# Tracing a nanobody's interface with a BrnT family toxin

## The starting design

Our starting point was a 112-residue nanobody, modelled against the edge of a strand and a neighbouring helix of a bacterial BrnT family toxin.

Target sequence: MRFEWDEAKNQRNLAKHKVRFETAVLVFDDAYSLTQRDETTDEEERWITLGSIAPSAVLFVVHTCFEHAGEEVLRIISARAATRPERRAYEEAKQGAKKRHRRHRRHERRGH

Starting nanobody: EVQLVESGGGLVQAGGSLRLSCVASGITFGLRLMAWYRQPPGNERDWVATIDAFSDYYADSVKGRFTVSRDNAKNTLYLQMNSLEPEDTATYYCWDILKQIWGQGTLVTVSS

This is the structural model for those sequences.
């Protein structure tokens, strides 16, 4: 898995949201991240990943996903801190996943 | 405008089963990050289950008895509830986590 982005967008995102894309990609190491397809536009396939980068730090990351030369590539479009409702939803699902993961670890697959 | 409409609630005896539906309009349901919540009479709203693009997650009180699923052809989210207990009596709501949109709720009453 490889990450890419437009560096001008990275600088604007840092100014606006105080998040660097280099930091945002850490959400993809979070086994408890939540992912949805972003349905706000039909022009390109976008995804939203809600994931933790540190204790008490949950991010909302907009990205694409495509394959190039047999490798999955994620293009980061924007990133921001999760809102309180978004963070609550993340923490609730994580609590459910931790207990299920502990009981059924052998049969659990991350990030299907 | 996005609307969520729950249905399928009713009166059921303990040990019985019920399937709730949540129909979305104004959006393509797809791989959206959705949840079920419930509000027992006179109590605060409790998290029940979450489904994201790849996985599903459950509160401890419903694990093994409840299953969340979706049917994208019908633009519908389901909550299958088995082995119902009187403590499951509540108004059940579906929730579009990222749009922060609630349905109107459907009442489930479990009699002993």
């Amino acid at each position: 898995m490889r990450f890419e982005w437009d560096e001008a967008k990275n600088q604007r995102n840092l100014a606006k949201h105080k998040v660097r894309f280099e930091t945002a990609v850490l959400v993809f190491d979070d086994a408890y991240s939540l992912t949805q397809r972003d349905e706000t536009t039909d022009e390109e396939e976008r995804w939203i990943t809600l994931g933790s980068i540190a204790p008490s730090a949950v991010l909302f990351v907009v990205h694409t996903c495509f394959e190039h030369a047999g490798e999955e590539v994620l293009r980061i479009i924007s990133a921001r801190a999760a809102t309180r409702p978004e963070r609550r939803a993340y923490e609730e699902a994580k609590q459910g996943a931790k207990k299920r993961h502990r009981r059924h670890r052998r049969h659990e697959r991350r990030g299907h | 405008e996005v609307q969520l409409v729950e249905s399928g609630g009713g009166l059921v005896q303990a040990g019985g089963s019920l399937r709730l539906s949540c129909v979305a309009s104004g959006i393509t349901f797809g791989l959206r990050l959705m949840a079920w919540y419930r509000q027992p009479p006179g109590n605060e709203r409790d998290w029940v289950a979450t489904i994201d693009a790849f996985s599903d997650y459950y509160a401890d009180s419903v694990k093994g008895r409840f299953t969340v699923s979706r049917d994208n052809a019908k633009n519908t989210l389901y909550l299958q509830m088995n082995s119902l207990e009187p403590e499951d009596t509540a108004t059940y709501y579906c929730w579009d986590i990222l749009k922060q949109i609630w349905g109107q709720g459907t009442l489930v009453t479990v009699s002993s």

Residues are numbered sequentially along each chain, without antibody conventions. All structures and binding outcomes here were computed, and none was checked by experiment.

The nanobody's CDR1 and CDR2 loops followed the target strand from L34 to R37, hydrogen bonding through their backbones. Framework residues Y37 and W47 met the target helix around E92, while L98 in CDR3 reached the target's Q36, I48, F60 and E86.

## D52R + F54L

Binding after D52R + F54L was predicted to fall sharply, and no reliable complex emerged. In CDR2, D52 had rested against the target's L34 and hydrogen bonded to its T35 backbone, while F54 had touched target T35 and H112. A long, positive arginine probably could not replace that short acceptor, though both mutations remained suspects.

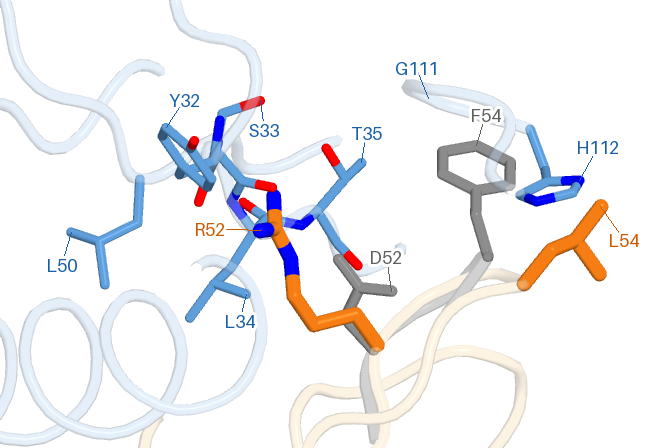
D52R + F54L overlaid on the earlier pose near target L34 and T35, with old side chains gray, new ones orange and target residues blue. Only one of the repeated predictions is pictured each time, with dashes for its possible hydrogen bonds; the text follows the consensus of the predictions, so the two can differ.

## F54K + L98I

Predicted binding after F54K + L98I was stronger, and both mutations were kept. K54 only grazed the target's S33 and T35. I98 held on to target Q36, I48 and F60 but left E86. Isoleucine may have suited this largely hydrophobic patch, but fewer contacts hardly explained a gain, and neither mutation was tested alone.

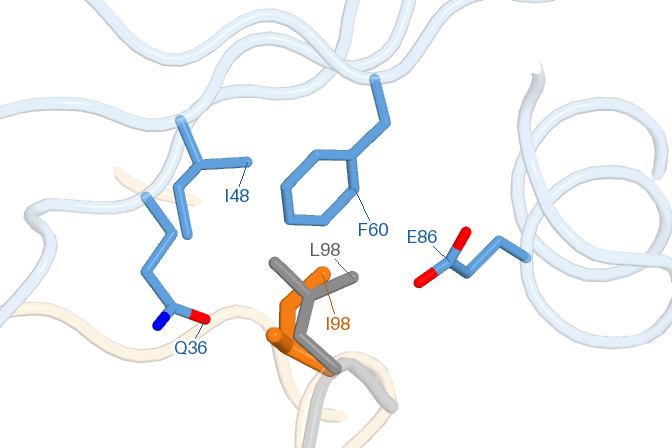
L98I beside target Q36, I48, F60 and E86.

## Y57G + I98V

Built from that new best design, Y57G + I98V was predicted to be a much weaker binder, with no dependable placement. Y57 in CDR2 had bridged the target's strand at L34 and helix at A93 and A97. Glycine removed that ring, and valine shortened the side chain facing target I48 and F60, so both plausibly cost buried surface.

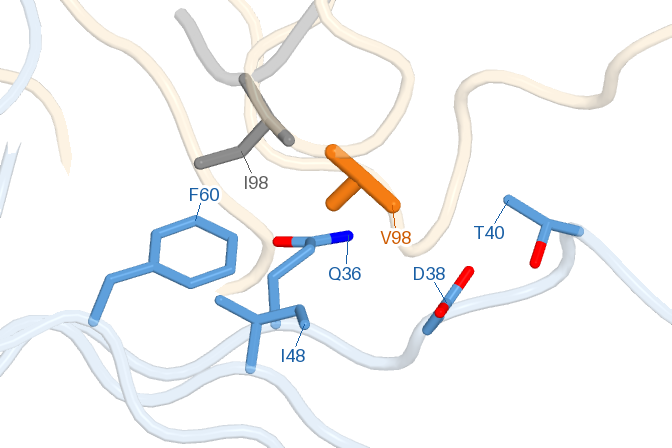
I98V near target Q36, I48 and F60.

## R32N + Y57I

The R32N + Y57I candidate performed far worse in prediction than the best design so far, and its position was uncertain. R32 in CDR1 had only brushed the target's Q36. That left Y57 the likelier culprit: isoleucine is hydrophobic, but lacks the reach and flat face of tyrosine.

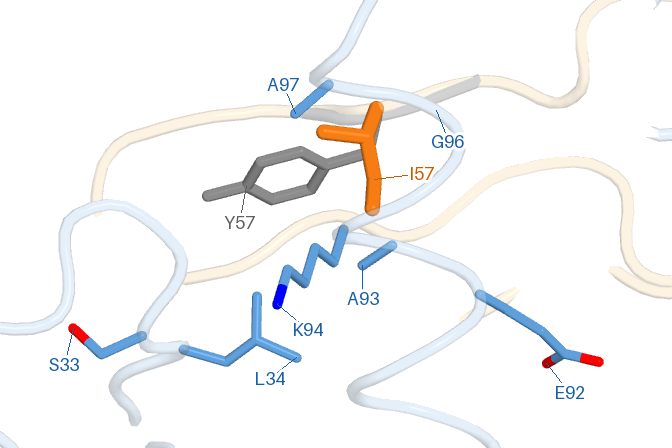
Y57I overlaid on the earlier pose near target L34, A93 and A97.

## G30S + L33F

With G30S + L33F, the nanobody was expected to bind far less tightly, and it found no convincing pose. In CDR1, G30 had skimmed the target's R37, while L33 had lain against target L34 and Q36, its backbone bonded to Q36. A ring might have crowded that close approach, or losing glycine might have strained the loop.

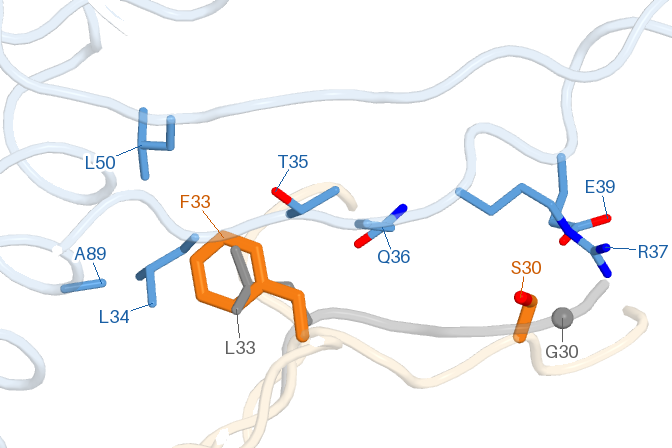
G30S + L33F overlaid on the earlier pose near target L34, Q36 and R37.

## L31P + I97L

The computed affinity of L31P + I97L trailed that of the best design so far. P31 in CDR1 preserved the backbone hydrogen bond to the target's R37 and the contact with its W47. In CDR3, L97 traded target A89 for E86, and the nanobody's W95 picked up A89. An acidic neighbour may have suited leucine poorly, though proline could also have contributed.

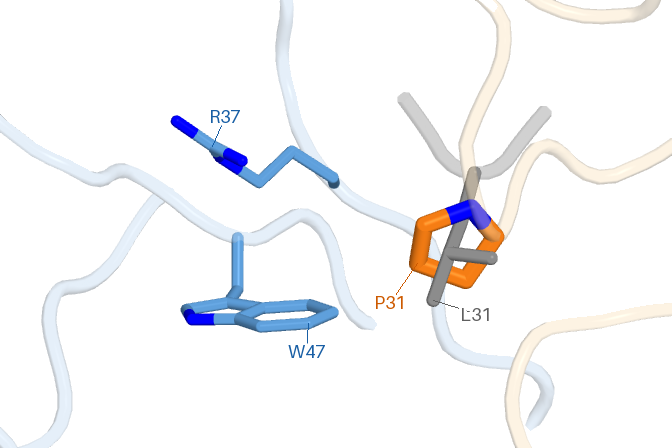
L31P beside target R37 and W47.

## T50I + D52E

Modelled binding dropped steeply after T50I + D52E, leaving no trustworthy complex. T50 in CDR2 had touched the target's A93, and isoleucine added bulk there. Glutamate retained the charge of D52 but carried it one carbon farther, perhaps too far for the bond to the target's T35 backbone.

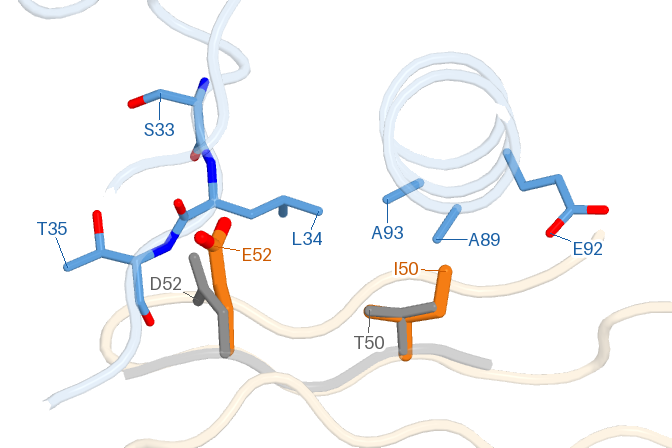
T50I + D52E overlaid on the earlier pose near target L34, T35 and A93.

## T50S + A53V

Binding after T50S + A53V was predicted to be much weaker, without a settled pose. A53 in CDR2 had nestled against the target's T35, the two joined backbone to backbone. Branched valine may have pushed them apart, while serine removed a methyl group from the position facing target A93.

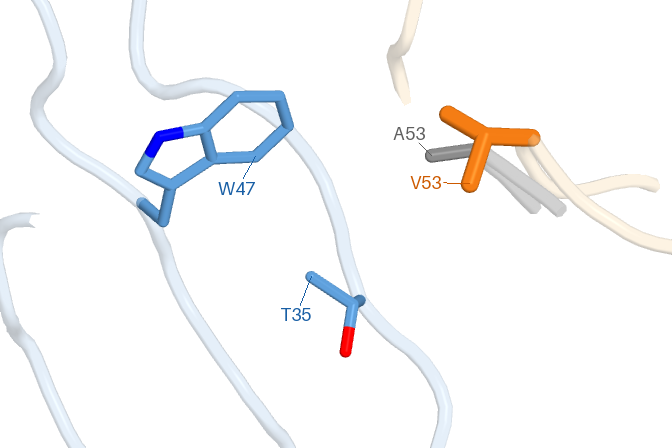
A53V near target T35 and W47.

## G30A + Y57E

The G30A + Y57E candidate was a far weaker binder in the model and could not be placed reliably. Alanine restricted CDR1 near the target's R37, and glutamate put a charge where tyrosine had covered target L34, A93 and A97. Three different replacements of Y57 had now accompanied large losses, suggesting that its ring mattered.

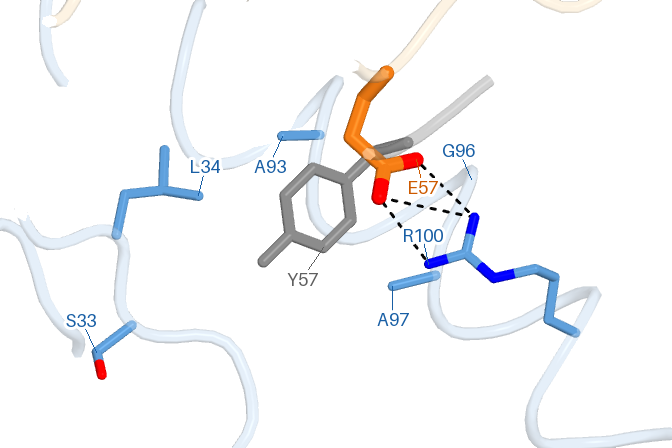
Y57E near target L34, A93 and A97.

## I97G + I98T

I97G + I98T fared far worse computationally than the best design so far, yielding no credible complex. Glycine removed the side chain that had met the target's A89. Threonine, shorter and more polar than isoleucine, probably offered target I48 and F60 too little hydrophobic surface.

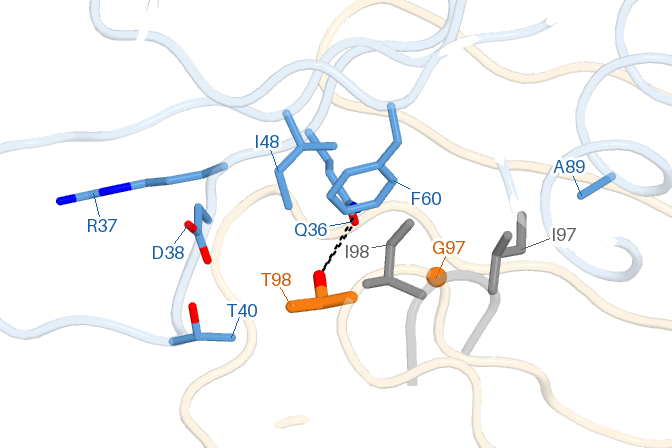
I97G + I98T near target I48, F60 and A89.

## T28E + D52A

With T28E + D52A, the modelled nanobody bound much less tightly, and its placement was unresolved. T28 in CDR1 had just reached the target's E39, so glutamate risked repulsion. Alanine could not accept a hydrogen bond from the target's T35 backbone through its side chain, consistent with the earlier losses involving D52.

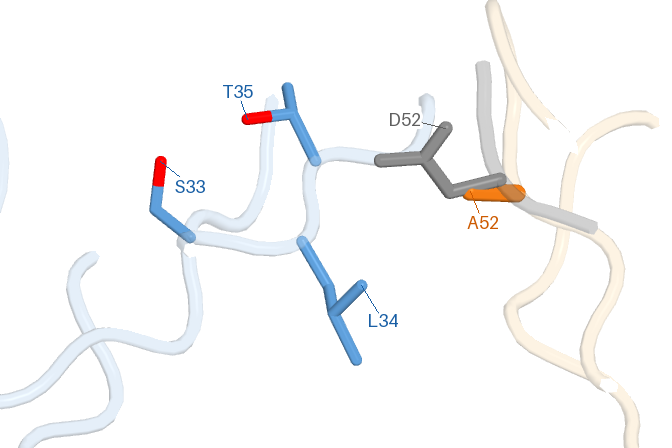
D52A beside target S33, L34 and T35.

## L33Y + Y58P

The predicted affinity of L33Y + Y58P fell far below that of the best design so far, with no clear pose. Tyrosine, like phenylalanine earlier, may have been too bulky against the target's L34 and Q36. The nanobody's Y58 had made only glancing contact with target G96, but proline could have distorted the backbone next to Y57.

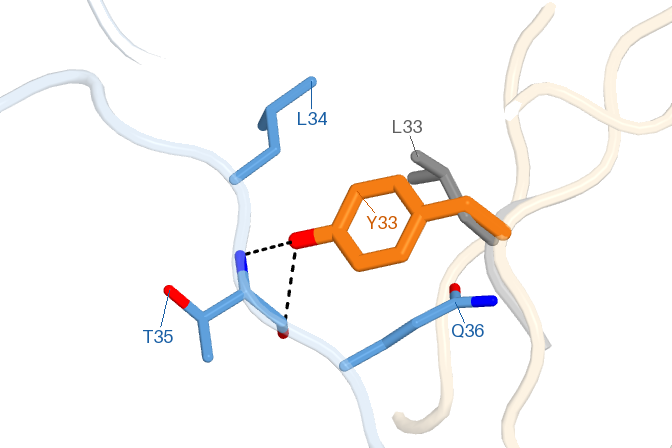
L33Y beside target L34, T35 and Q36.

## S55G + D56T

Predicted binding improved greatly after S55G + D56T, and this became the best design so far. Neither CDR2 position touched the target consistently before or after; the starting salt bridge from D56 to target R100 had already gone. Contacts therefore did not explain the gain. Glycine might have eased the loop's turn, but its effect was not separated from threonine's.

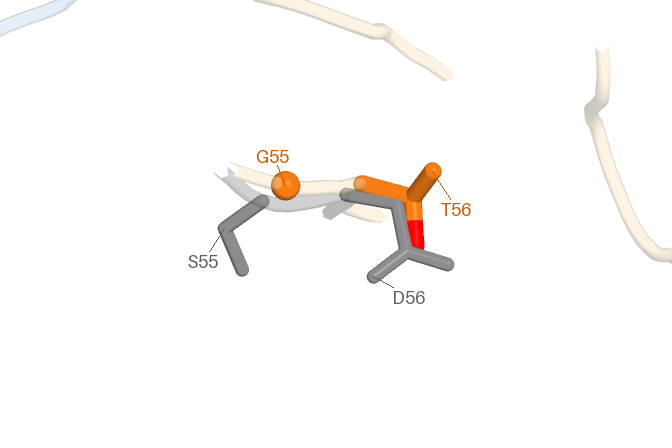
S55G + D56T, with no target residue close enough to be drawn.

## T28D + L31I

Binding after T28D + L31I was computed to be weaker than in that updated design. I31 kept leucine's backbone bond to the target's R37 and its contacts with target R37 and W47. D28 lost the faint contact with target E39. Like charges may have repelled, though so small a contact change left the cause open.

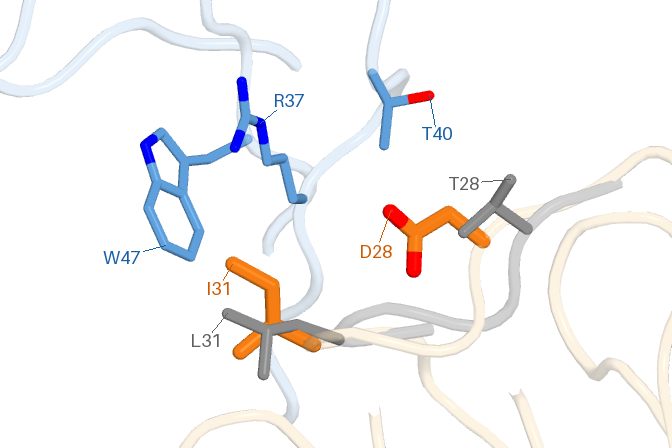
T28D + L31I near target R37, T40 and W47.

## L31D + K54R

The L31D + K54R candidate was predicted to be a much weaker binder. D31 lost both the backbone bond to the target's R37 and the contact with its W47, merely skimming target Q36 and R37. K54 had by now been hydrogen bonding to both the backbone and side chain of target S33; arginine kept only the backbone bond. A new salt bridge from the nanobody's R32 to target E39 evidently did not compensate.

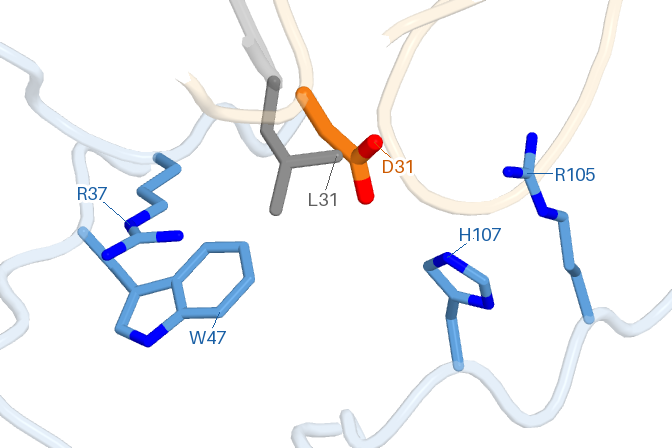
L31D near target R37 and W47.

## A53E + K54R

In the model, A53E + K54R performed far worse than the best design so far and lacked a reliable pose. Glutamate brought bulk and charge to alanine's close fit against the target's T35. Arginine again replaced the lysine bonded to target S33, so either mutation could have been responsible.

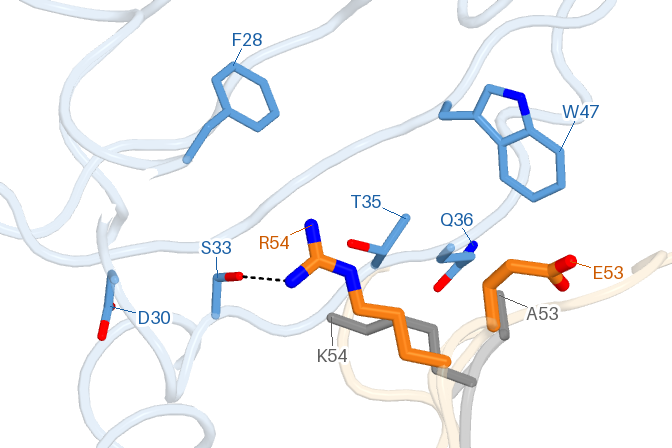
A53E + K54R near target S33, T35 and W47.

## F29S + Q100D

With F29S + Q100D, the nanobody was predicted to bind more tightly, and both mutations were kept. F29 in CDR1 had made no consistent target contact, whereas S29 hydrogen bonded to the backbone of target E39. In CDR3, D100 gave up glutamine's hydrogen bond to target T83 and its contact with P85. The new bond may have outweighed those losses by securing CDR1 farther along the strand.

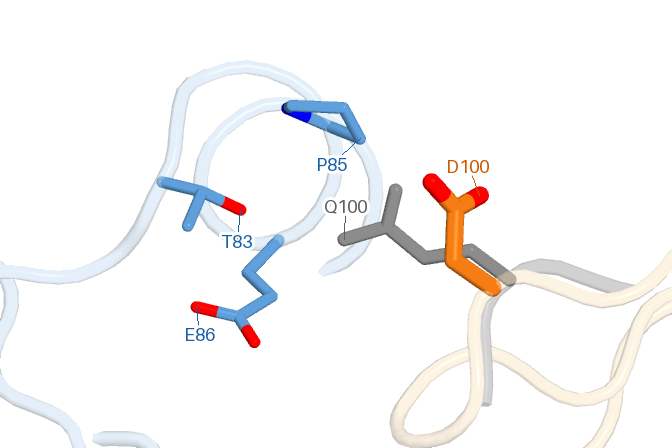
Q100D near target T83, P85 and E86.

## The final design

The best design overall carried F29S + F54K + S55G + D56T + L98I + Q100D. Its interface was modelled with confidence, and its predicted binding far exceeded that of the start.

Final nanobody: EVQLVESGGGLVQAGGSLRLSCVASGITSGLRLMAWYRQPPGNERDWVATIDAKGTYYADSVKGRFTVSRDNAKNTLYLQMNSLEPEDTATYYCWDIIKDIWGQGTLVTVSS

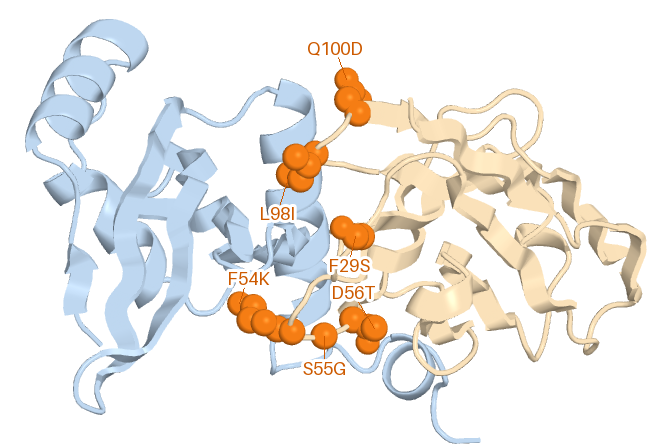
The final complex, with the target pale blue, the nanobody pale orange and side chains that differ from the start as orange spheres.

## What the target wanted from a binder

Because mutations came in pairs, these preferences remained inferences. Above all, the predictions favored close hydrogen bonding along the target's S33 to E39. The nanobody supplied it through the backbones of L31, L33 and A53, the short acidic D52, and polar S29 and K54. They favored leucine at 31 and 33, and a small residue at 53.

Against the target helix, they favored keeping aromatic Y57 and compact T50 near A93, and I97 near A89. Framework Y37 and W47 also met this helix, but were never varied. The target's I48 and F60 were best served by isoleucine at nanobody position 98, and the G55 and T56 pair was favored despite making no steady contact.

The predictions argued against rings at nanobody position 33, added bulk at 53, acids at 28 or 31, arginine at 54, smaller residues at 98, and replacing G30, T50, D52 or Y57.